The target is a rhodanese-like domain-containing protein from the Bacteroidota/Chlorobiota group, and the sequence shown may be just one domain of it. The binder is a 77-residue miniprotein with two helices that face the target, joined by a loop.

Target sequence: MKIDNIDPHRFKALLETGEYELIDVRTKQEYDKARLDDCLLIDAYDSEFQENINKLDKEKKFLIYCRSGSRSMMTLQLMQMCGFKEAYDLKGGILSWSRQGFEVKK

Starting binder, the first template: MPKPKSKEEAVDYIIRDYASNLITLLMMFEIFLKEAIANLDEGDPTLPTPKEVIEIYKSNLKKSREVFIRRLKEALQ

Here is the predicted structure of the unmutated complex.
């Protein structure tokens, strides 16, 4: 199984491998204020959100996150329906990441 | 997406894409609305209010419908 909702420690470990494309599905305002790293921003509020997700290379590996985990979990479900091979989202979002004391980029 | 071979195939694709887009907008609207309601106590200024979420949803529906109609007109020419 290659689609899963994972805790911050596991998410961080995968991110550090350099094998995954990181995607922030929050708003631009949220992204500009603080983020896990510079990455692709695909705003879940965007009316073209599904089209923007579907344009991604489905053979790549993805790490998806949002503020609290709800937007990214829906994104995983969409990616699973669209035939993506491997994707994980950050359980509890950037809020949980920050609570663990992990660094964020400003 | 492969190029459609006929106007009928193009129209079929456009309608199915629109239907899928509407489902996605509604599912995401539920998430955003619940987040906005939960935020009424926290007051995080980076999140929209429930009223703003409703207005964003209305705006996105309007934009999606406009794109849909434009694509249909183009495919039928």
């Amino acid at each position: 199984m290659k689609i899963d909702n994972i805790d911050p420690h596991r998410f961080k470990a995968l991110l550090e491998t350099g094998e995954y494309e990181l995607i922030d599905v929050r708003t631009k305002q949220e992204y500009d204020k603080a983020r896990l790293d510079d990455c692709l921003l695909i705003d879940a509020y965007d009316s073209e959100f599904q089209e923007n997700i579907n344009k991604l290379d489905k053979e790549k590996k993805f790490l998806i996150y949002c503020r609290s985990g709800s937007r990214s979990m829906m994104t995983l479900q969409l990616m699973q329906m669209c035939g993506f091979k491997e994707a994980y989202d950050l359980k509890g979002g950037i809020l949980s990441w920050s609570r663990q004391g992990f660094e964020v980029k400003k | 997406m492969p190029k459609p071979k006929s106007k009928e195939e193009a129209v079929d694709y456009i309608i199915r894409d629109y239907a899928s887009n509407l489902i996605t907008l509604l599912m995401m609207f539920e998430i955003f609305l619940k987040e906005a309601i939960a935020n009424l106590d926290e007051g995080d200024p980076t999140l929209p209010t429930p009223k703003e979420v409703i207005e964003i949803y209305k705006s996105n529906l309007k934009k999606s419908r406009e794109v849909f109609i434009r694509r249909l007109k183009e495919a039928l020419q």

The site on the target is mixed. Ala44, Tyr45, Phe49 and Met74 offer apolar or aromatic surface, Glu30, Glu48 and Glu51 are acidic, Arg67 and Arg71 are basic, and Ser47, Ser68 and Ser70 are small and polar. The structures here are computer models, and each verdict on binding is read from those models, not measured at the bench. Each candidate is compared with the template, the best design so far.

Would ordering E35Y give me a better binder than I have now? No, a worse binder is predicted, so the template stays. Residue 35 is on the binder's first helix, where Glu35 hydrogen-bonds to the target's Ser68 and forms a salt bridge with its Arg71. The model can't place Tyr35 with any certainty. Probably the loss of negative charge matters, since tyrosine can't pair with Arg71 as glutamate does.

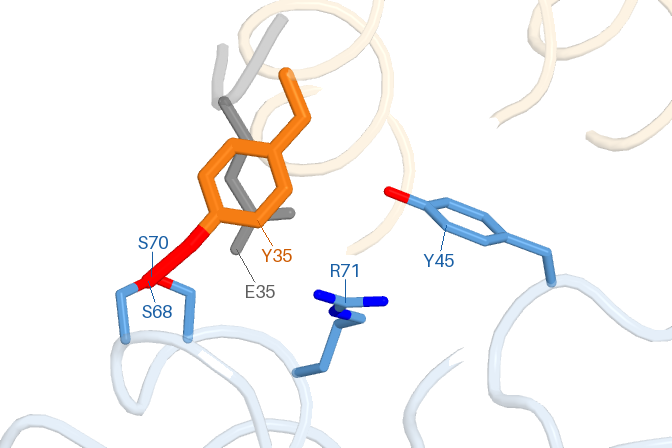
Close-up of E35Y, with the old side chain gray, the new one orange, and the target's Tyr45, Ser68, Ser70 and Arg71 blue. Here and below, any dashes link polar atoms that lie close in one sampled model; the description keeps to bonds found in a majority of the models.

May I ask whether E35D/E42I is bad news for the binding of the binder? Yes, the prediction is bad news: this candidate is worse, and the template is kept. Both swaps are on the first helix. Glu35 holds Ser68 and Arg71, while Glu42 forms a salt bridge with the target's Arg67. Neither new side chain gets a dependable position. Isoleucine has no charge to offer Arg67, and aspartate keeps the charge on a shorter side chain. Either could be to blame, as the swaps come together.

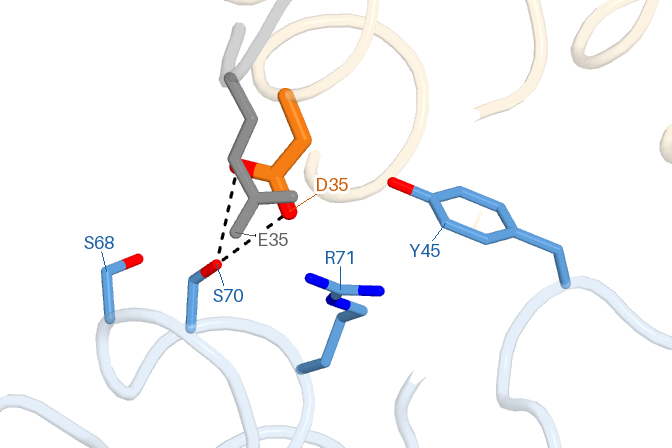
Close-up of E35D, with the target's Tyr45, Ser68, Ser70 and Arg71.

Suppose someone swapped in V67K. Would that be an upgrade for binding? Yes, a large upgrade is predicted, and V67K joins the template. Val67, on the second helix, has no lasting contact with the target. Lys67 lies against the target's Glu48 and forms salt bridges with Glu48 and Glu51. The likely reason is simple: a positive charge now meets two negative ones. Elsewhere, the binder's Lys63 gains contact with Ser47, and its Met28 loses contact with Arg71.

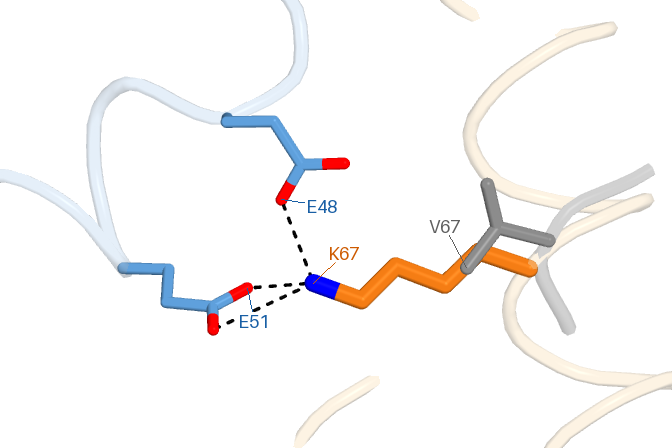
Close-up of V67K, with the target's Glu48 and Glu51.

Should I expect L47K/K63E to boost binding? No, expect a steep decline, by the model's reckoning; the template is unchanged. Leu47, in the loop, rests against the target's Glu30 and Arg67. Lys47 forms a salt bridge with Glu30 but also brings its positive charge close to Arg67 and Arg71, a plausible source of repulsion. On the second helix, Glu63 replaces Lys63's packing on Ser47 with a hydrogen bond. The binder's Asp44 also loses its salt bridge with Arg67, and Thr46 its contacts with Gln29 and Glu30. The two swaps can't be judged apart.

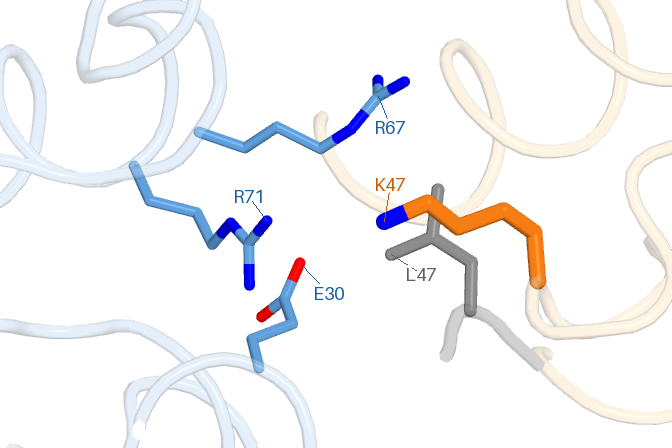
Close-up of L47K, with the target's Glu30, Arg67 and Arg71.

Would ordering L25D give me a better binder than I have now? No, a much worse binder is predicted, and the template holds. Leu25, on the first helix, packs against the target's Ser47. Asp25 has no reliable placement. The new negative charge may be what this spot, close to the target's Asp46, doesn't tolerate.

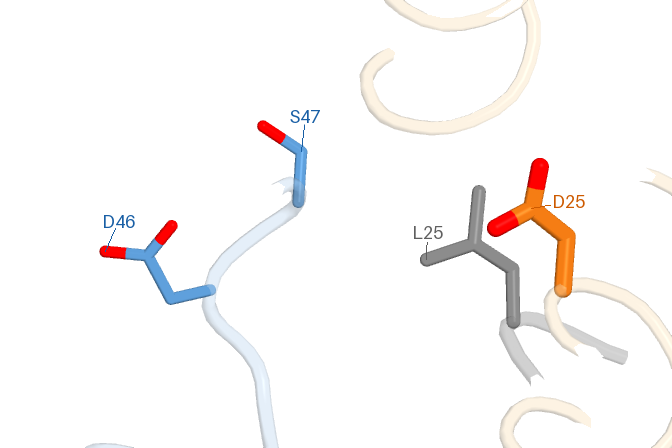
Close-up of L25D, with the target's Asp46 and Ser47.

Now that Lys67 is in the template, is E35Y bad news for the binding of the binder? Yes, very bad news is predicted, and the swap isn't adopted. In this template Glu35 still forms its salt bridge with the target's Arg71, and Tyr35 again has no trustworthy position. The same inference serves: the aromatic ring doesn't replace the lost charge.

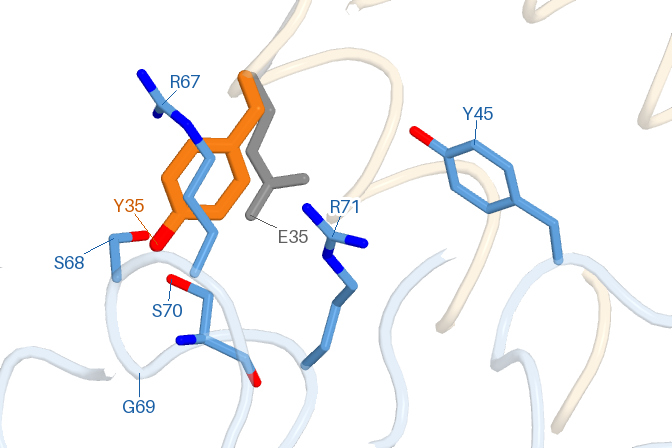
Close-up of E35Y laid onto the earlier design's pose, with the target's Tyr45, Arg67, Ser68, Gly69, Ser70 and Arg71.

Suppose someone swapped in S20E/N60V. Would that be an upgrade for binding? No, a severe downgrade is predicted, so the template carries on. Ser20, on the first helix, hydrogen-bonds to the target's Gln50. Asn60, on the second, hydrogen-bonds to the backbone of Tyr45 and packs on Ser47. Neither replacement is modelled with confidence. Valine's side chain can't hydrogen-bond, which may contribute, but the pair doesn't show how much each swap costs.

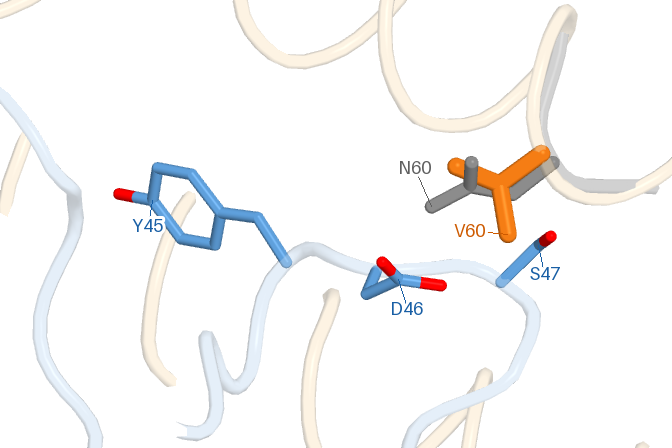
Close-up of N60V laid onto the earlier design's pose, with the target's Tyr45, Asp46 and Ser47.

Should I expect E35Y/E42R to boost binding? No, expect a sharp decline, according to the prediction; the template remains. Glu35 and Glu42 form salt bridges with the target's Arg71 and Arg67. The candidate removes both acids, and neither newcomer has a clear position. Arg42 would also set positive charge against a basic part of the target, a likely handicap, though its share can't be separated from that of Tyr35.

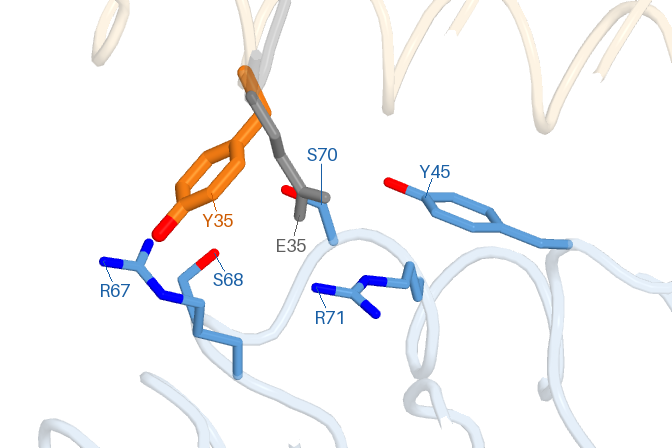
Close-up of E35Y laid onto the earlier design's pose, with the target's Tyr45, Arg67, Ser68, Ser70 and Arg71.

Would ordering L25Y give me a better binder than I have now? No, a far worse binder is predicted, and the template stays put. Leu25 packs on the target's Ser47, whereas Tyr25 makes only marginal contact with it. Tyrosine's greater bulk may fit poorly here.

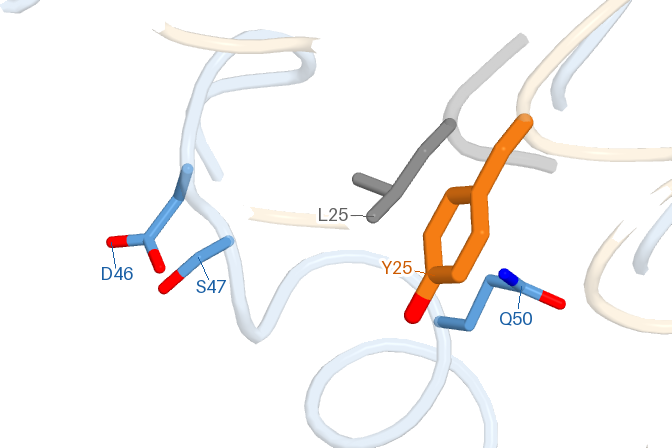
Close-up of L25Y, with the target's Asp46, Ser47 and Gln50.

Is M28F/L40E bad news for the binding of the binder? No, the prediction is good news: the candidate is better, and both swaps enter the template. Both are on the first helix. Phe28 keeps Met28's contacts with the target's Ala44, Phe49 and Met74, and an aromatic ring plausibly suits that apolar surface. Residue 40 has no steady contact before or after. Meanwhile Leu25 loses its packing on Ser47, and Leu47 its contact with Glu30. Which swap brings the gain is unresolved.

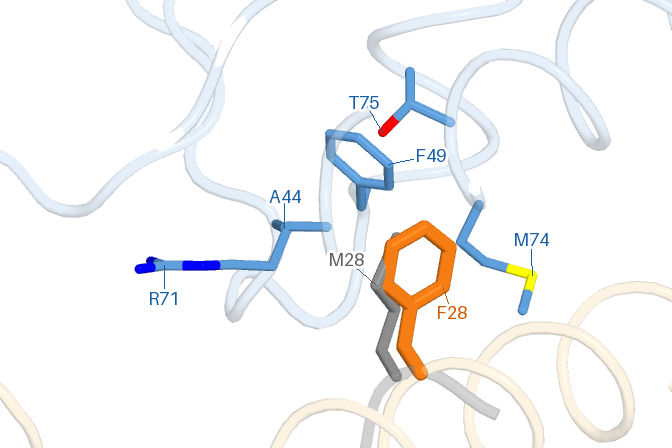
Close-up of M28F, with the target's Ala44, Phe49, Arg71, Met74 and Thr75.

Suppose someone swapped in N60M. Would that be an upgrade for binding? No, a major downgrade is predicted, and the template is retained. Asn60 hydrogen-bonds to the backbone of the target's Tyr45 and packs on Ser47. Met60 is not placed with confidence. Its side chain is of a similar length but lacks the amide, so the lost hydrogen bond is a reasonable suspect.

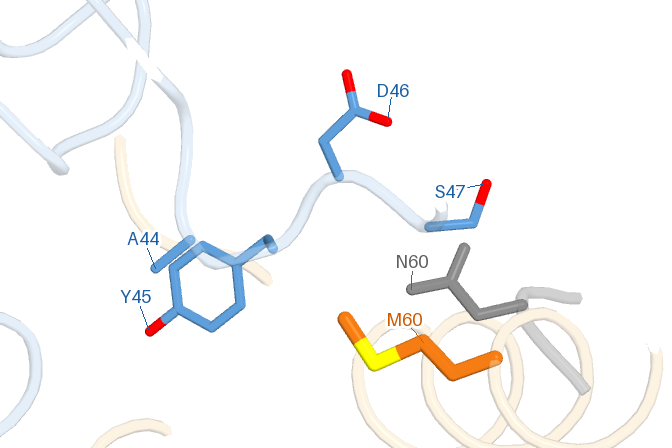
Close-up of N60M, with the target's Ala44, Tyr45, Asp46 and Ser47.

Should I expect L25Q to boost binding? Yes, a boost is predicted, and Gln25 becomes part of the template. In this template Leu25 only grazes the target's Ser47, and Gln25 does the same. The contacts therefore don't account for the gain.

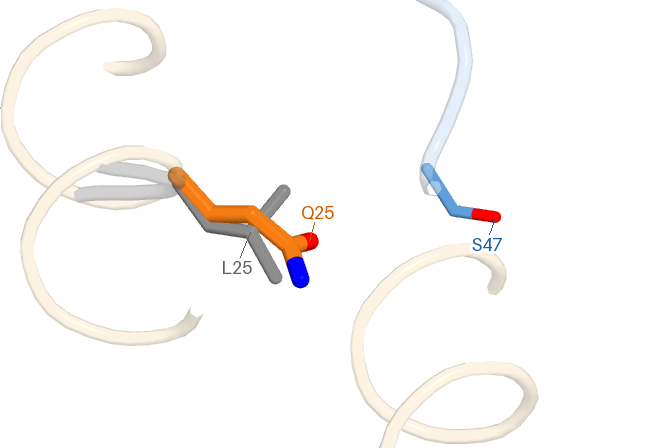
Close-up of L25Q, with the target's Ser47.

Would ordering D12E/R65Y give me a better binder than I have now? No, an equivalent binder is predicted, and the template doesn't change. Residue 12 is on the first helix and residue 65 on the second. Neither has a steady contact with the target before or after, which fits the flat result.

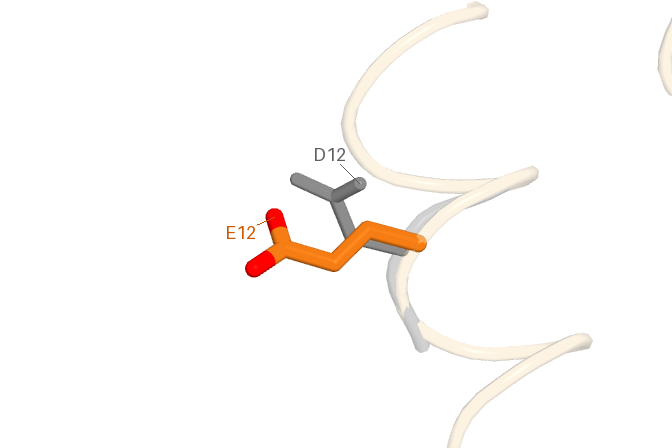
Close-up of D12E, where no target residue is close enough to be drawn.

Is Q25K bad news for the binding of the binder? No, neither good nor bad by prediction, and the template keeps Gln25. Lys25 does more than Gln25 on paper: it packs on the target's Ser47 and hydrogen-bonds to its backbone. However, Phe28 loses contact with Arg71, which may offset the gain.

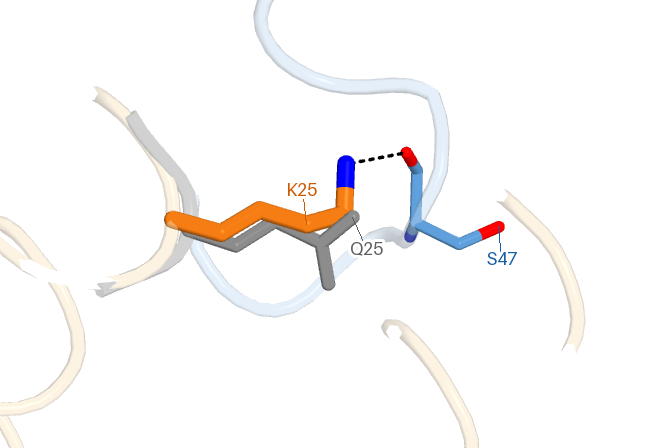
Close-up of Q25K, with the target's Ser47.

Suppose someone swapped in F32I. Would that be an upgrade for binding? No, it's more of a wash in the prediction, and Phe32 stays in the template. On the first helix, Ile32 touches the same target residues as Phe32: Ala44, Tyr45 and Arg71. Both side chains are apolar, which probably suffices here, even though Lys63 loses its packing on Ser47.

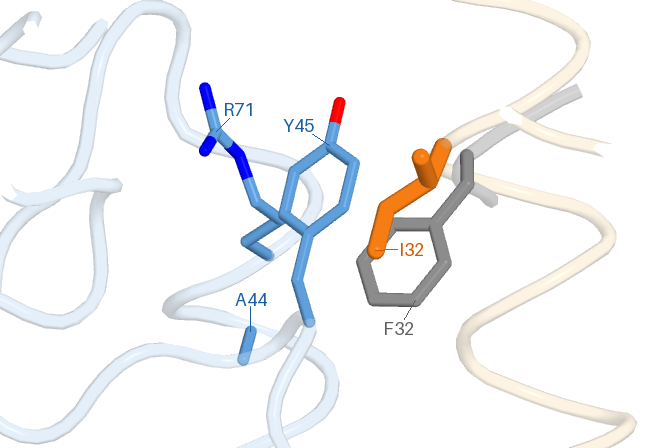
Close-up of F32I, with the target's Ala44, Tyr45 and Arg71.

Should I expect K63V to boost binding? No, expect a decline, the model suggests, and Lys63 remains in the template. On the second helix, both Lys63 and Val63 pack on the target's Ser47. The listed contacts don't explain the drop.

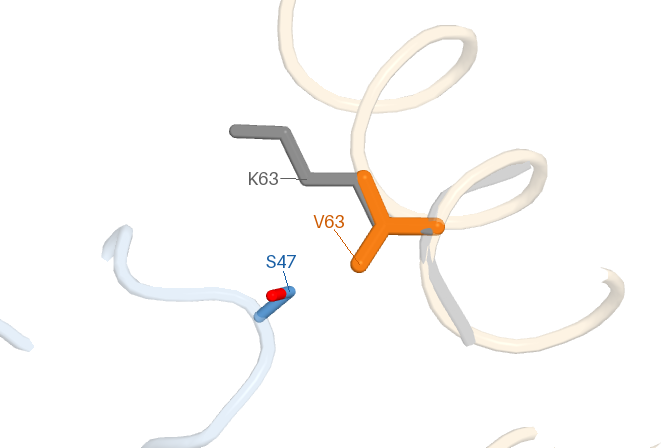
Close-up of K63V, with the target's Ser47.

Would ordering M27L give me a better binder than I have now? No, an equivalent binder is predicted, and the template keeps Met27. On the first helix, either side chain packs on the target's Met74. Both are apolar and similar in size, so a tie is unsurprising.

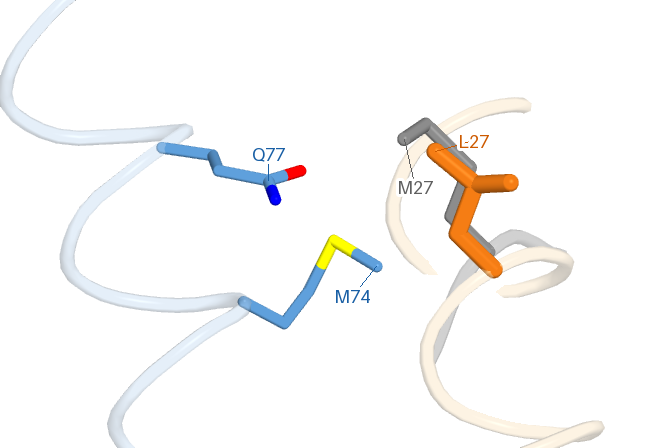
Close-up of M27L, with the target's Met74 and Gln77.

Is L47R bad news for the binding of the binder? Yes, bad news is predicted, and Leu47 stays in the template. Arg47 still packs on the target's Arg67, as Leu47 does, but now with like charges close together. Asp44 loses its salt bridge with Arg67, and Ile31 its contact with Arg71. Repulsion is the likely cause.

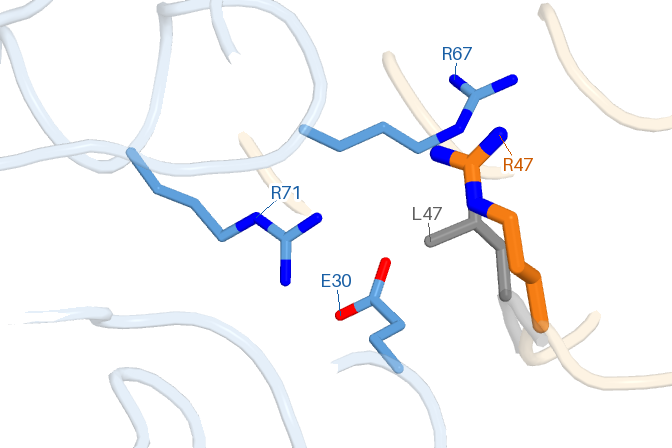
Close-up of L47R, with the target's Glu30, Arg67 and Arg71.

Suppose someone swapped in P48A. Would that be an upgrade for binding? No, more of a wash is predicted, and the template keeps Pro48. This loop residue packs on the target's Tyr45, while the smaller Ala48 hardly reaches it. That contact seems to count for little.

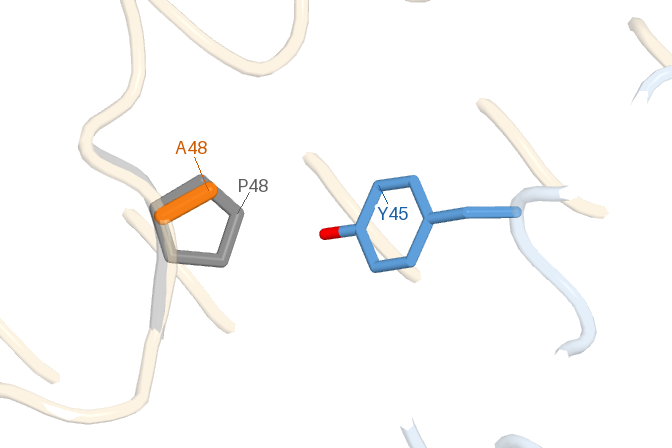
Close-up of P48A, with the target's Tyr45.

The best design overall is therefore the template carrying L25Q, M28F, L40E and V67K. It is predicted to be far better than the starting binder, with a confidently modelled interface, though whether it binds in reality is unknown.

Final binder: MPKPKSKEEAVDYIIRDYASNLITQLMFFEIFLKEAIANEDEGDPTLPTPKEVIEIYKSNLKKSREKFIRRLKEALQ

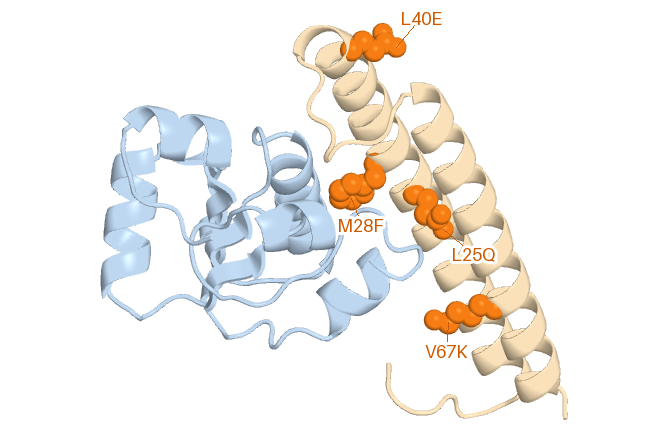
The whole final complex, with the target pale blue, the binder pale orange, and the side chains that differ from the start as orange spheres.

What does this target want from a binder? The predictions favor matching its charges. Lysine at 67, facing the target's Glu48 and Glu51, is the clearest gain, since it was tried alone. Glutamate at 35, facing Arg71, is well supported, as tyrosine there fails alone in two templates. Glutamate at 42, facing Arg67, looks worth keeping, but it was only ever changed alongside residue 35.

Asparagine at 60 also carries weight: methionine alone is predicted to be far worse, and valine fares badly in a pair. Keep lysine at 63, though its contacts don't say why. Position 25 accepts glutamine or lysine, but not aspartate or tyrosine.

Apolar side chains suit 27, 28 and 32, facing Met74, Phe49, Ala44 and Tyr45. Leucine matches methionine at 27, and isoleucine matches phenylalanine at 32. The benefit of phenylalanine at 28 is unproven, because L40E came with it. Position 48 tolerates alanine.

Above all, avoid positive charge at 47, near Arg67. Arginine alone is predicted to weaken binding there, and lysine does poorly in a pair.